# Side-chain changes in a minibinder directed at peptide-methionine (R)-S-oxide reductase

The target is an amniote peptide-methionine (R)-S-oxide reductase, an enzyme that repairs oxidized methionine in proteins. The binder is a 74-residue miniprotein.

Target sequence: NTGSLTKCEPSLAKSDWQRKLTPEQFYVTREKGTELPFSGIYLNTKEAGMYHCVCCDSPLFSSEKKYCSGTGWPSFSEAHGTSGSDESNTGILRRLDTSLGLARTEVVCKQAHLGHVFPDGPGPTGQRFCINSVALKFKPSKH

Starting binder sequence: QSRIFKELYRYDGERPPEVYGHPQPQDGRYFEIPESALDEIYERAQAFKRRNPHPSREEFRRFVEDLERAIRRR

In silico complex, binder last:
Amino acid sequence: NTGSLTKCEPSLAKSDWQRKLTPEQFYVTREKGTELPFSGIYLNTKEAGMYHCVCCDSPLFSSEKKYCSGTGWPSFSEAHGTSGSDESNTGILRRLDTSLGLARTEVVCKQAHLGHVFPDGPGPTGQRFCINSVALKFKPSKH
Amino acid sequence: QSRIFKELYRYDGERPPEVYGHPQPQDGRYFEIPESALDEIYERAQAFKRRNPHPSREEFRRFVEDLERAIRRR
Repeated sequence: NTGSLTKCEPSLAKSDWQRKLTPEQFYVTREKGTELPFSGIYLNTKEAGMYHCVCCDSPLFSSEKKYCSGTGWPSFSEAHGTSGSDESNTGILRRLDTSLGLARTEVVCKQAHLGHVFPDGPGPTGQRFCINSVALKFKPSKH
Repeated sequence: QSRIFKELYRYDGERPPEVYGHPQPQDGRYFEIPESALDEIYERAQAFKRRNPHPSREEFRRFVEDLERAIRRR
């Protein structure tokens, strides 16, 4: 009875993700793609609210940390829930990414590739979270 | 050529654009796009994406050059 001795939080099967997600969402979040620069719906969005993961619905980035970096993707200075340098209460994780022959820091949530983070950001954090719009779902602020 | 897109192109035109990555840090050499131009650039990128769902390296390069010309005319 080995199936009952190991409990893991289930993830959807590939075919379930393909039904739930658009092809571009699937490519970016499940296959670690990068959306075409300047093409994301949140490139120049200024509305107040919270950006959630399209896959797991975790809150990831606040509009208050969004800024215009001059690049082709939405940029954030800090993940939602960060305290100083402590990201343990956020929905994101960092991983080493050498996929293009370069060392970059990949940013993921538990169900999705989101983008990368770089040390050339503004303000006290110095961080630029460069995030695919396609991986995000914006929820406007409530009253 | 655009500094943002020169850093994105490591590969010849045989690979799909999904192997491009976000631009590296180091020098702020990204193409300086006025915030006032972003909505127009977004619309051009959407049109390009509709016409070229799997663009070649050369198609992408031409798209970038067309964007740069459009921005310079503002």

The site consists mostly of target loops. One runs from Thr34 to Asn44 and includes the hydrophobic stretch Leu36, Pro37 and Phe38, while another carries Cys68, Gly70, Thr71 and Trp73. The target's strands contribute His116, Phe118, Arg128 and Cys130, and a helix adds Glu24 and Tyr27.

All structures and outcomes described here are computed predictions, and none comes from a laboratory measurement. Each mutant is compared with its parent, the best design up to that point, and every change is made in the binder.

## 1. Ser2Val

Ser2Val is predicted to make the binder tighter than its parent. Ser2, in the binder's first strand, has no steady target contact, whereas valine packs against target Gly70. The pose shifts, bringing binder Ile4 onto target Phe38 and binder Phe5, in place of Tyr30, onto target Thr71. The backbones of binder Glu18 and His22 lose their hydrogen bonds to target Tyr27 and Arg104, respectively. The added nonpolar packing plausibly outweighs these losses, and Val2 is carried forward.

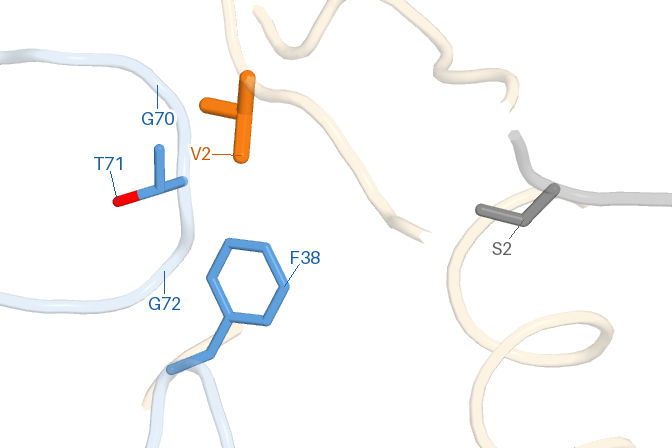
Ser2Val near target Phe38, Gly70, Thr71 and Gly72, with the parent overlaid on the new pose, the old side chain gray, the new one orange and target residues blue. Here and below, any dashes link polar atoms that lie close in one sampled model; the text follows the consensus of the predictions, so the two can differ.

## 2. Tyr20Phe

With Tyr20Phe, the binder's modelled hold on the target loosens sharply. Tyr20, in the second strand, lies across target Thr34, Glu35, Leu36 and Pro37. Phenylalanine retains only Thr34, to which its backbone also hydrogen-bonds, and binder Phe63 leaves target Leu36. In this parent, removing the hydroxyl appears to seat the ring less fully on the loop. The parent is kept.

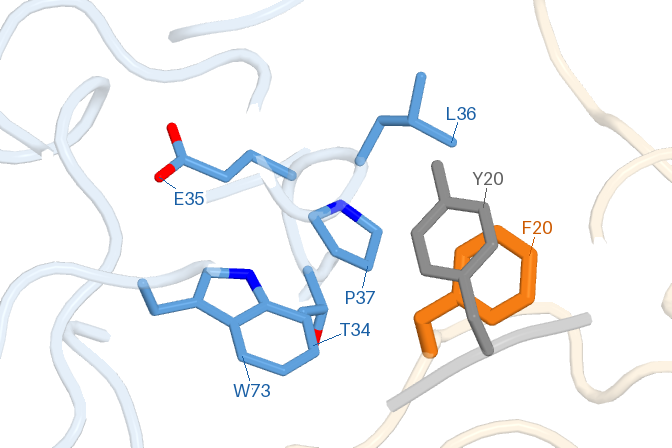
Tyr20Phe beside target Thr34 to Pro37 and Trp73.

## 3. Gly21Asn, Gln24Tyr, Leu38Ser and Tyr42Met

Predicted binding after Gly21Asn, Gln24Tyr, Leu38Ser and Tyr42Met deteriorates. The pose shifts: Asn21 reaches target Tyr27 and Glu31, where glycine only grazes Thr34 and Trp73, and residue 24 leaves target Ala103 and Arg104 for Thr34 to Pro37 and Trp73. In the binder's first helix, Ser38 and Met42 make only glancing contact, whereas Leu38 packs against target Asn44 and Tyr42 against target Ser39 and Ile41. Binder His22 also loses target Trp73. No single change can be blamed, and none is retained.

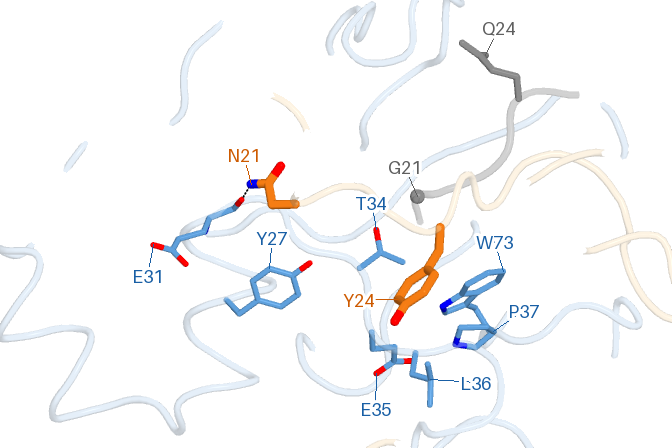
Gln24Tyr and Gly21Asn with target Tyr27, Glu31, Thr34 to Pro37 and Trp73, the parent overlaid on the new pose.

## 4. Glu18Tyr

For Glu18Tyr, the computed consequence is weaker binding. The loop glutamate has no steady target contact, and tyrosine adds a hydrogen bond to target Tyr27 only through its backbone. Binder Lys49 gains packing against target Leu36, while binder Pro25 loses target Pro119. The ring seems to find no surface to cover, although the contacts do not clearly explain the decline. Glu18 stays.

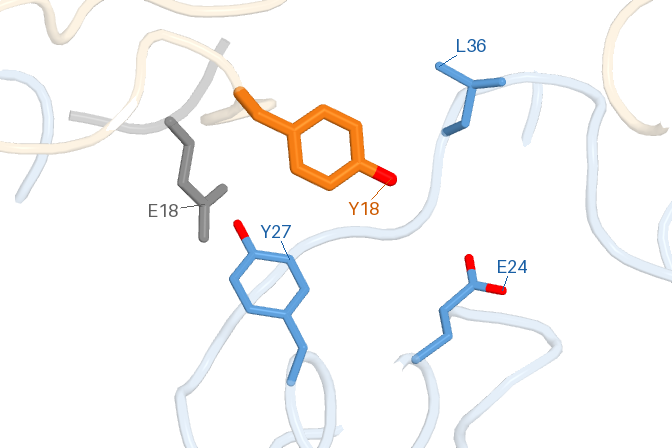
Glu18Tyr with target Glu24, Tyr27 and Leu36, the parent overlaid on the new pose.

## 5. Tyr11Pro

Tyr11Pro is expected to make the binder neither tighter nor looser than its parent. Neither residue steadily touches the target, and this binder loop apparently tolerates both the loss of an aromatic ring and the restricted backbone of proline. The parent is unchanged.

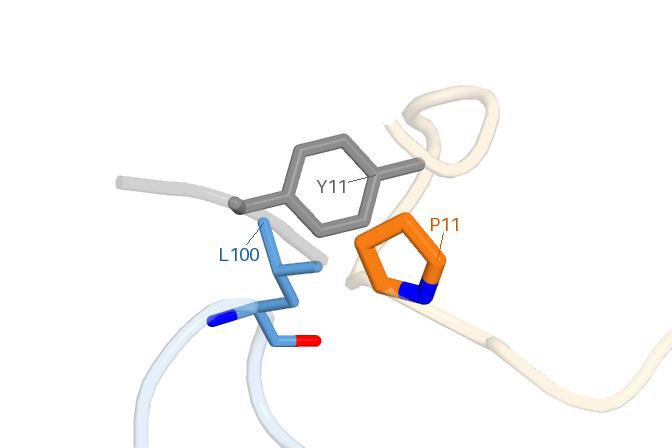
Tyr11Pro near target Leu100, the parent overlaid on the new pose.

## 6. Arg10Gln

With Arg10Gln, the predicted hold on the target is essentially unchanged. Neither side chain makes a lasting target contact from this loop position, and the positive charge seems dispensable. Arg10 is kept.

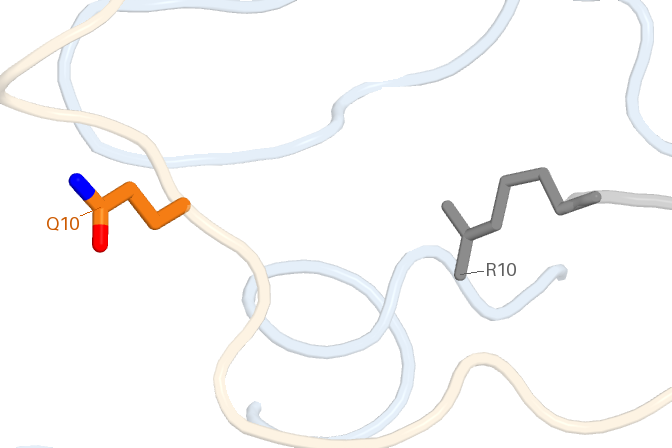
Arg10Gln, the parent overlaid on the new pose, with no target residue close enough to draw.

## 7. Arg10Asp

Modelled binding after Arg10Asp weakens. Aspartate, like arginine, has no steady target partner, but the pose shifts, with binder Pro25 leaving target Phe118 and binder Lys49 gaining target Leu36. Since neutral glutamine is tolerated, the cost may come from the negative charge or from the shorter side chain's effect on the loop. The change is dropped.

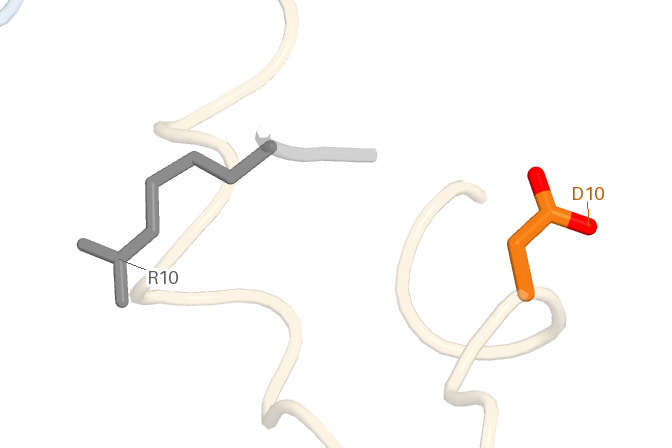
Arg10Asp, the parent overlaid on the new pose, with no target residue within drawing range.

## 8. Arg15Tyr

For Arg15Tyr, the predicted consequence is much weaker binding. Neither loop residue engages the target steadily. Elsewhere, binder Pro25 loses target Phe118 and Pro119, although the backbone of binder His22 regains its hydrogen bond to target Arg104. An indirect effect on loop shape is possible, but the contacts at position 15 offer no explanation. The parent stands.

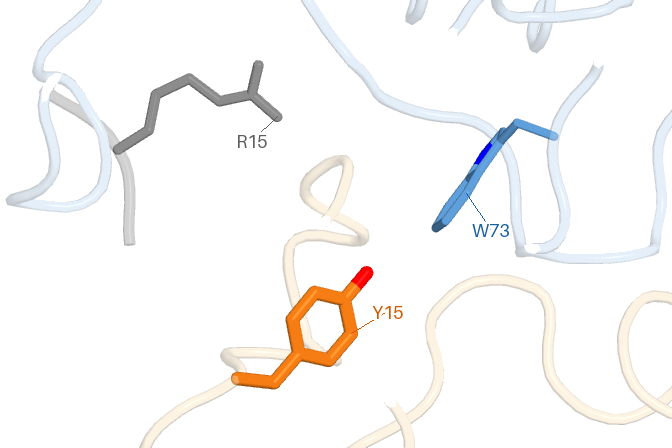
Arg15Tyr with target Trp73, the parent overlaid on the new pose.

## 9. Glu18Leu

Glu18Leu is predicted to make the binder looser than its parent. Leucine, like glutamate, finds no steady target contact. Binder Leu8 and Val19 gain packing against target Pro37 and Leu100, respectively, but binder His22 loses its hydrogen bond to target Asn132 and binder Phe63 leaves target Leu36. Taken with Glu18Tyr, this suggests that a charged side chain suits this loop position better than a bulky, largely nonpolar one. Glu18 is again retained.

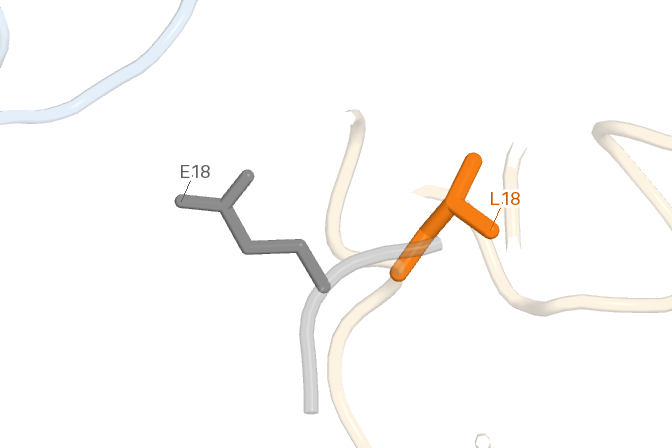
Glu18Leu, the parent overlaid on the new pose, with no target residue near enough to show.

## 10. Lys49Asn

With Lys49Asn, the computed hold on the target loosens drastically. Lys49 extends from the first helix to lie against target Glu24 and Ser39, forming a salt bridge with the glutamate. The mutant cannot be placed on the target with confidence, so its contacts are unknown. Asparagine is short and neutral, and loss of the salt bridge is a reasonable explanation. Lys49 is kept.

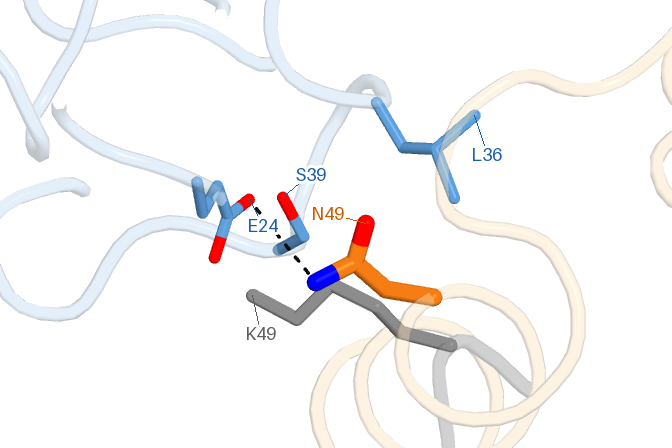
Lys49Asn with target Glu24, Leu36 and Ser39.

## 11. Tyr42Trp

Predicted binding after Tyr42Trp deteriorates severely. Tyr42 rests against target Ser39 and Ile41, whereas the tryptophan mutant has no reliable bound arrangement. The larger indole may not fit between the binder's first helix and the target loop. The change is discarded.

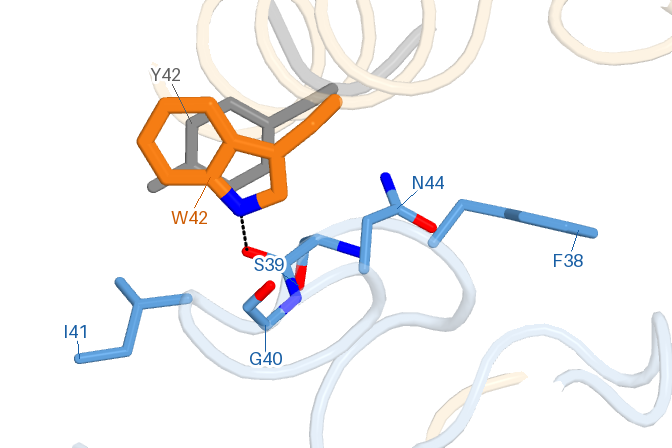
Tyr42Trp beside target Phe38 to Ile41 and Asn44.

## 12. Gln24Leu

For Gln24Leu, the modelled consequence is a large loss of binding. The loop glutamine hydrogen-bonds to the backbone of target Ala103 and packs against target Arg104. Leucine cannot make that bond and, in a shifted pose, only brushes target Thr71, Asp120 and Arg128. New packing appears elsewhere, but binder His22 loses target Thr34 and Trp73. The amide may therefore help to position the histidine's loop, consistent with the shift in mutant 3, which also replaces it. Gln24 remains.

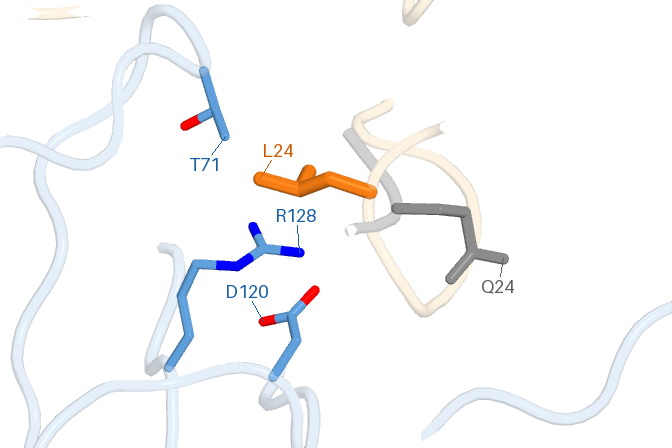
Gln24Leu with target Thr71, Asp120 and Arg128, the parent overlaid on the new pose.

## 13. Gln1Asn, Tyr42Trp, Lys49Leu and Leu67Val

Gln1Asn, Tyr42Trp, Lys49Leu and Leu67Val together are expected to make the binder far looser than its parent. In the parent, Gln1 has no steady target contact and Leu67 only grazes target Phe38. The mutant yields no trustworthy pose. Tryptophan at position 42 and loss of the salt bridge to target Glu24 are plausible contributors, given mutants 10 and 11, but their effects cannot be separated here. All four changes are dropped.

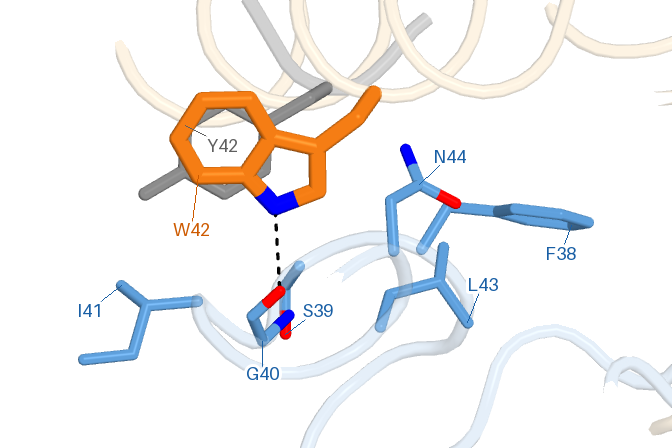
Tyr42Trp with target Phe38 to Ile41, Leu43 and Asn44.

## 14. His22Asn, Glu35Lys, Tyr42Arg and Lys49Leu

With His22Asn, Glu35Lys, Tyr42Arg and Lys49Leu, the predicted hold loosens greatly. In the parent, His22 nestles among target Thr34, Trp73, Gly115, Phe118 and Cys130 and hydrogen-bonds to target His116 and Asn132. Asparagine is polar but lacks the ring. Glu35Lys reverses a charge paired with target Lys46, Lys49Leu removes the charge paired with target Glu24, and Tyr42Arg replaces a packed ring with a flexible cation. No dependable pose emerges, and the loss cannot be assigned to one change. The parent is kept.

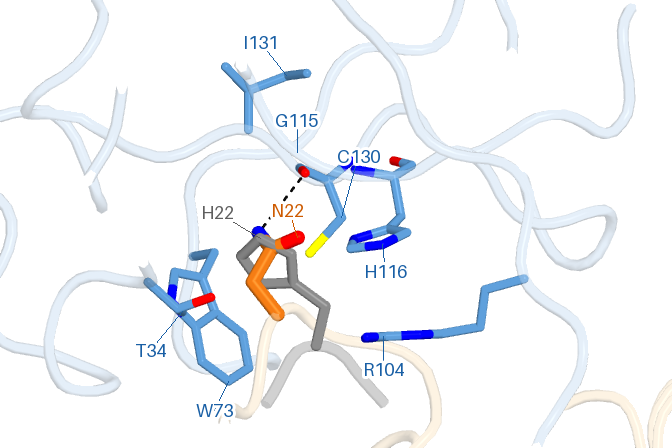
His22Asn among target Thr34, Trp73, Arg104, Gly115, His116, Cys130 and Ile131.

## 15. Val2Tyr, Tyr11Pro, Tyr20Phe and Tyr42Thr

Predicted binding after Val2Tyr, Tyr11Pro, Tyr20Phe and Tyr42Thr improves. Tyr2 keeps valine's contact with target Gly70 and extends to target Phe38 and Cys68, while position 11 still has no steady contact. Phe20 covers target Thr34 to Pro37 as tyrosine does, in contrast to mutant 2. Thr42 gives up packing against target Ser39 and Ile41 and only skims target Phe38, Leu43 and Asn44. Nearby, binder Leu38 and Gln46 gain packing against target Phe38 and Ser39, respectively, although binder Glu35 loses its salt bridge.

The longer reach of Tyr2 and a closer fit of the helix around the small threonine may both help, but neither is tested alone. All four changes are carried forward.

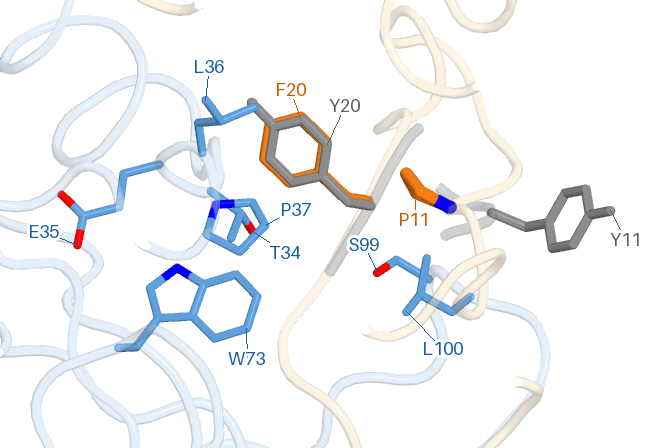
Tyr20Phe and Tyr11Pro with target Thr34 to Pro37, Trp73, Ser99 and Leu100.

## 16. Phe20Gly

For Phe20Gly, the computed consequence is much weaker binding. The ring spans target Thr34 to Pro37, whereas glycine scarcely reaches Thr34. Lost packing is the likely cause, and glycine's flexibility may also destabilize the second strand. Phe20 is retained.

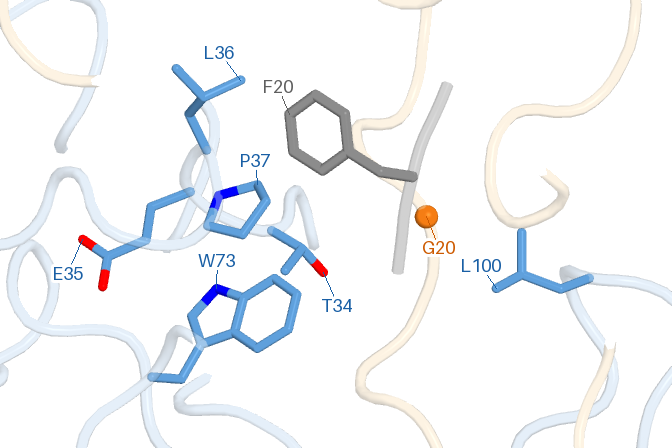
Phe20Gly beside target Thr34 to Pro37, Trp73 and Leu100.

## 17. Ile33Ala

Ile33Ala is predicted to make the binder far tighter than its parent. Ile33, in the third strand, packs against target Phe38, while alanine has no steady target contact, so the contacts alone do not explain the gain. One possibility is that the smaller side chain relieves crowding among the binder residues surrounding that ring. Ala33 is carried forward.

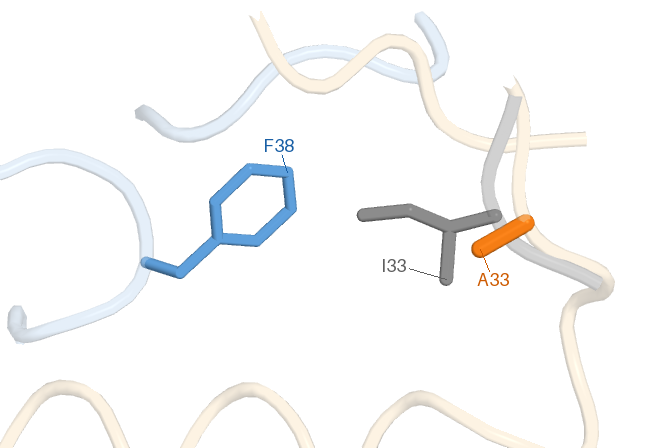
Ile33Ala beside target Phe38.

## Final design and preferences of the site

Mutant 17 is the best design overall, with a confidently modelled interface and far better predicted binding than the start. It carries Ser2Tyr, Tyr11Pro, Tyr20Phe, Ile33Ala and Tyr42Thr.

Final binder sequence: QYRIFKELYRPDGERPPEVFGHPQPQDGRYFEAPESALDEITERAQAFKRRNPHPSREEFRRFVEDLERAIRRR

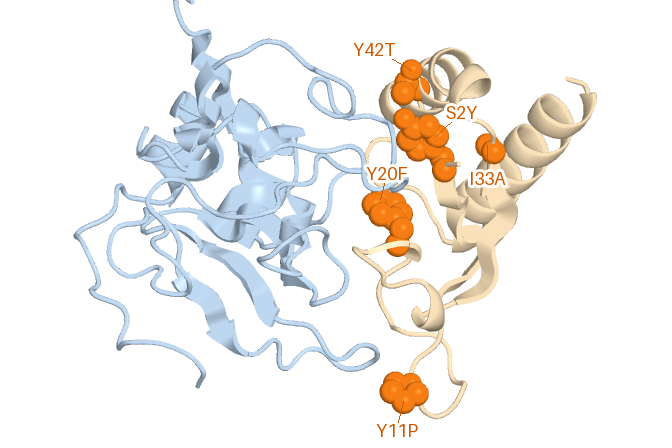
The final complex, with the target pale blue, the binder pale orange and side chains that differ from the start shown as orange spheres.

The predictions favor a binder that surrounds the target's hydrophobic loop with nonpolar surfaces. Binder Tyr2, Ile4, Leu38, Ile41 and Ala45 gather around target Phe38, and binder Phe48 and Phe60 cover target Leu36. Position 2 benefits from a nonpolar or aromatic side chain that reaches target Gly70, whereas position 33 does better with alanine than isoleucine. Position 20 calls for an aromatic ring lying along target Thr34 to Pro37, though whether phenylalanine achieves this depends on the rest of the binder.

The favored designs also keep their polar anchors: His22 in the pocket formed by target Trp73, His116 and Cys130, Gln24 in the same binder loop, and a long, positive Lys49 opposite target Glu24. Single changes support the roles of Gln24 and Lys49, while the case for His22 rests mainly on its contacts.

The predictions argue against glycine at binder position 20, leucine at 24 and tryptophan at 42, where threonine is accommodated alongside other changes. They also disfavor aspartate at 10, tyrosine at 15, and tyrosine or leucine at 18, so even loop residues without a steady target contact should be changed with care.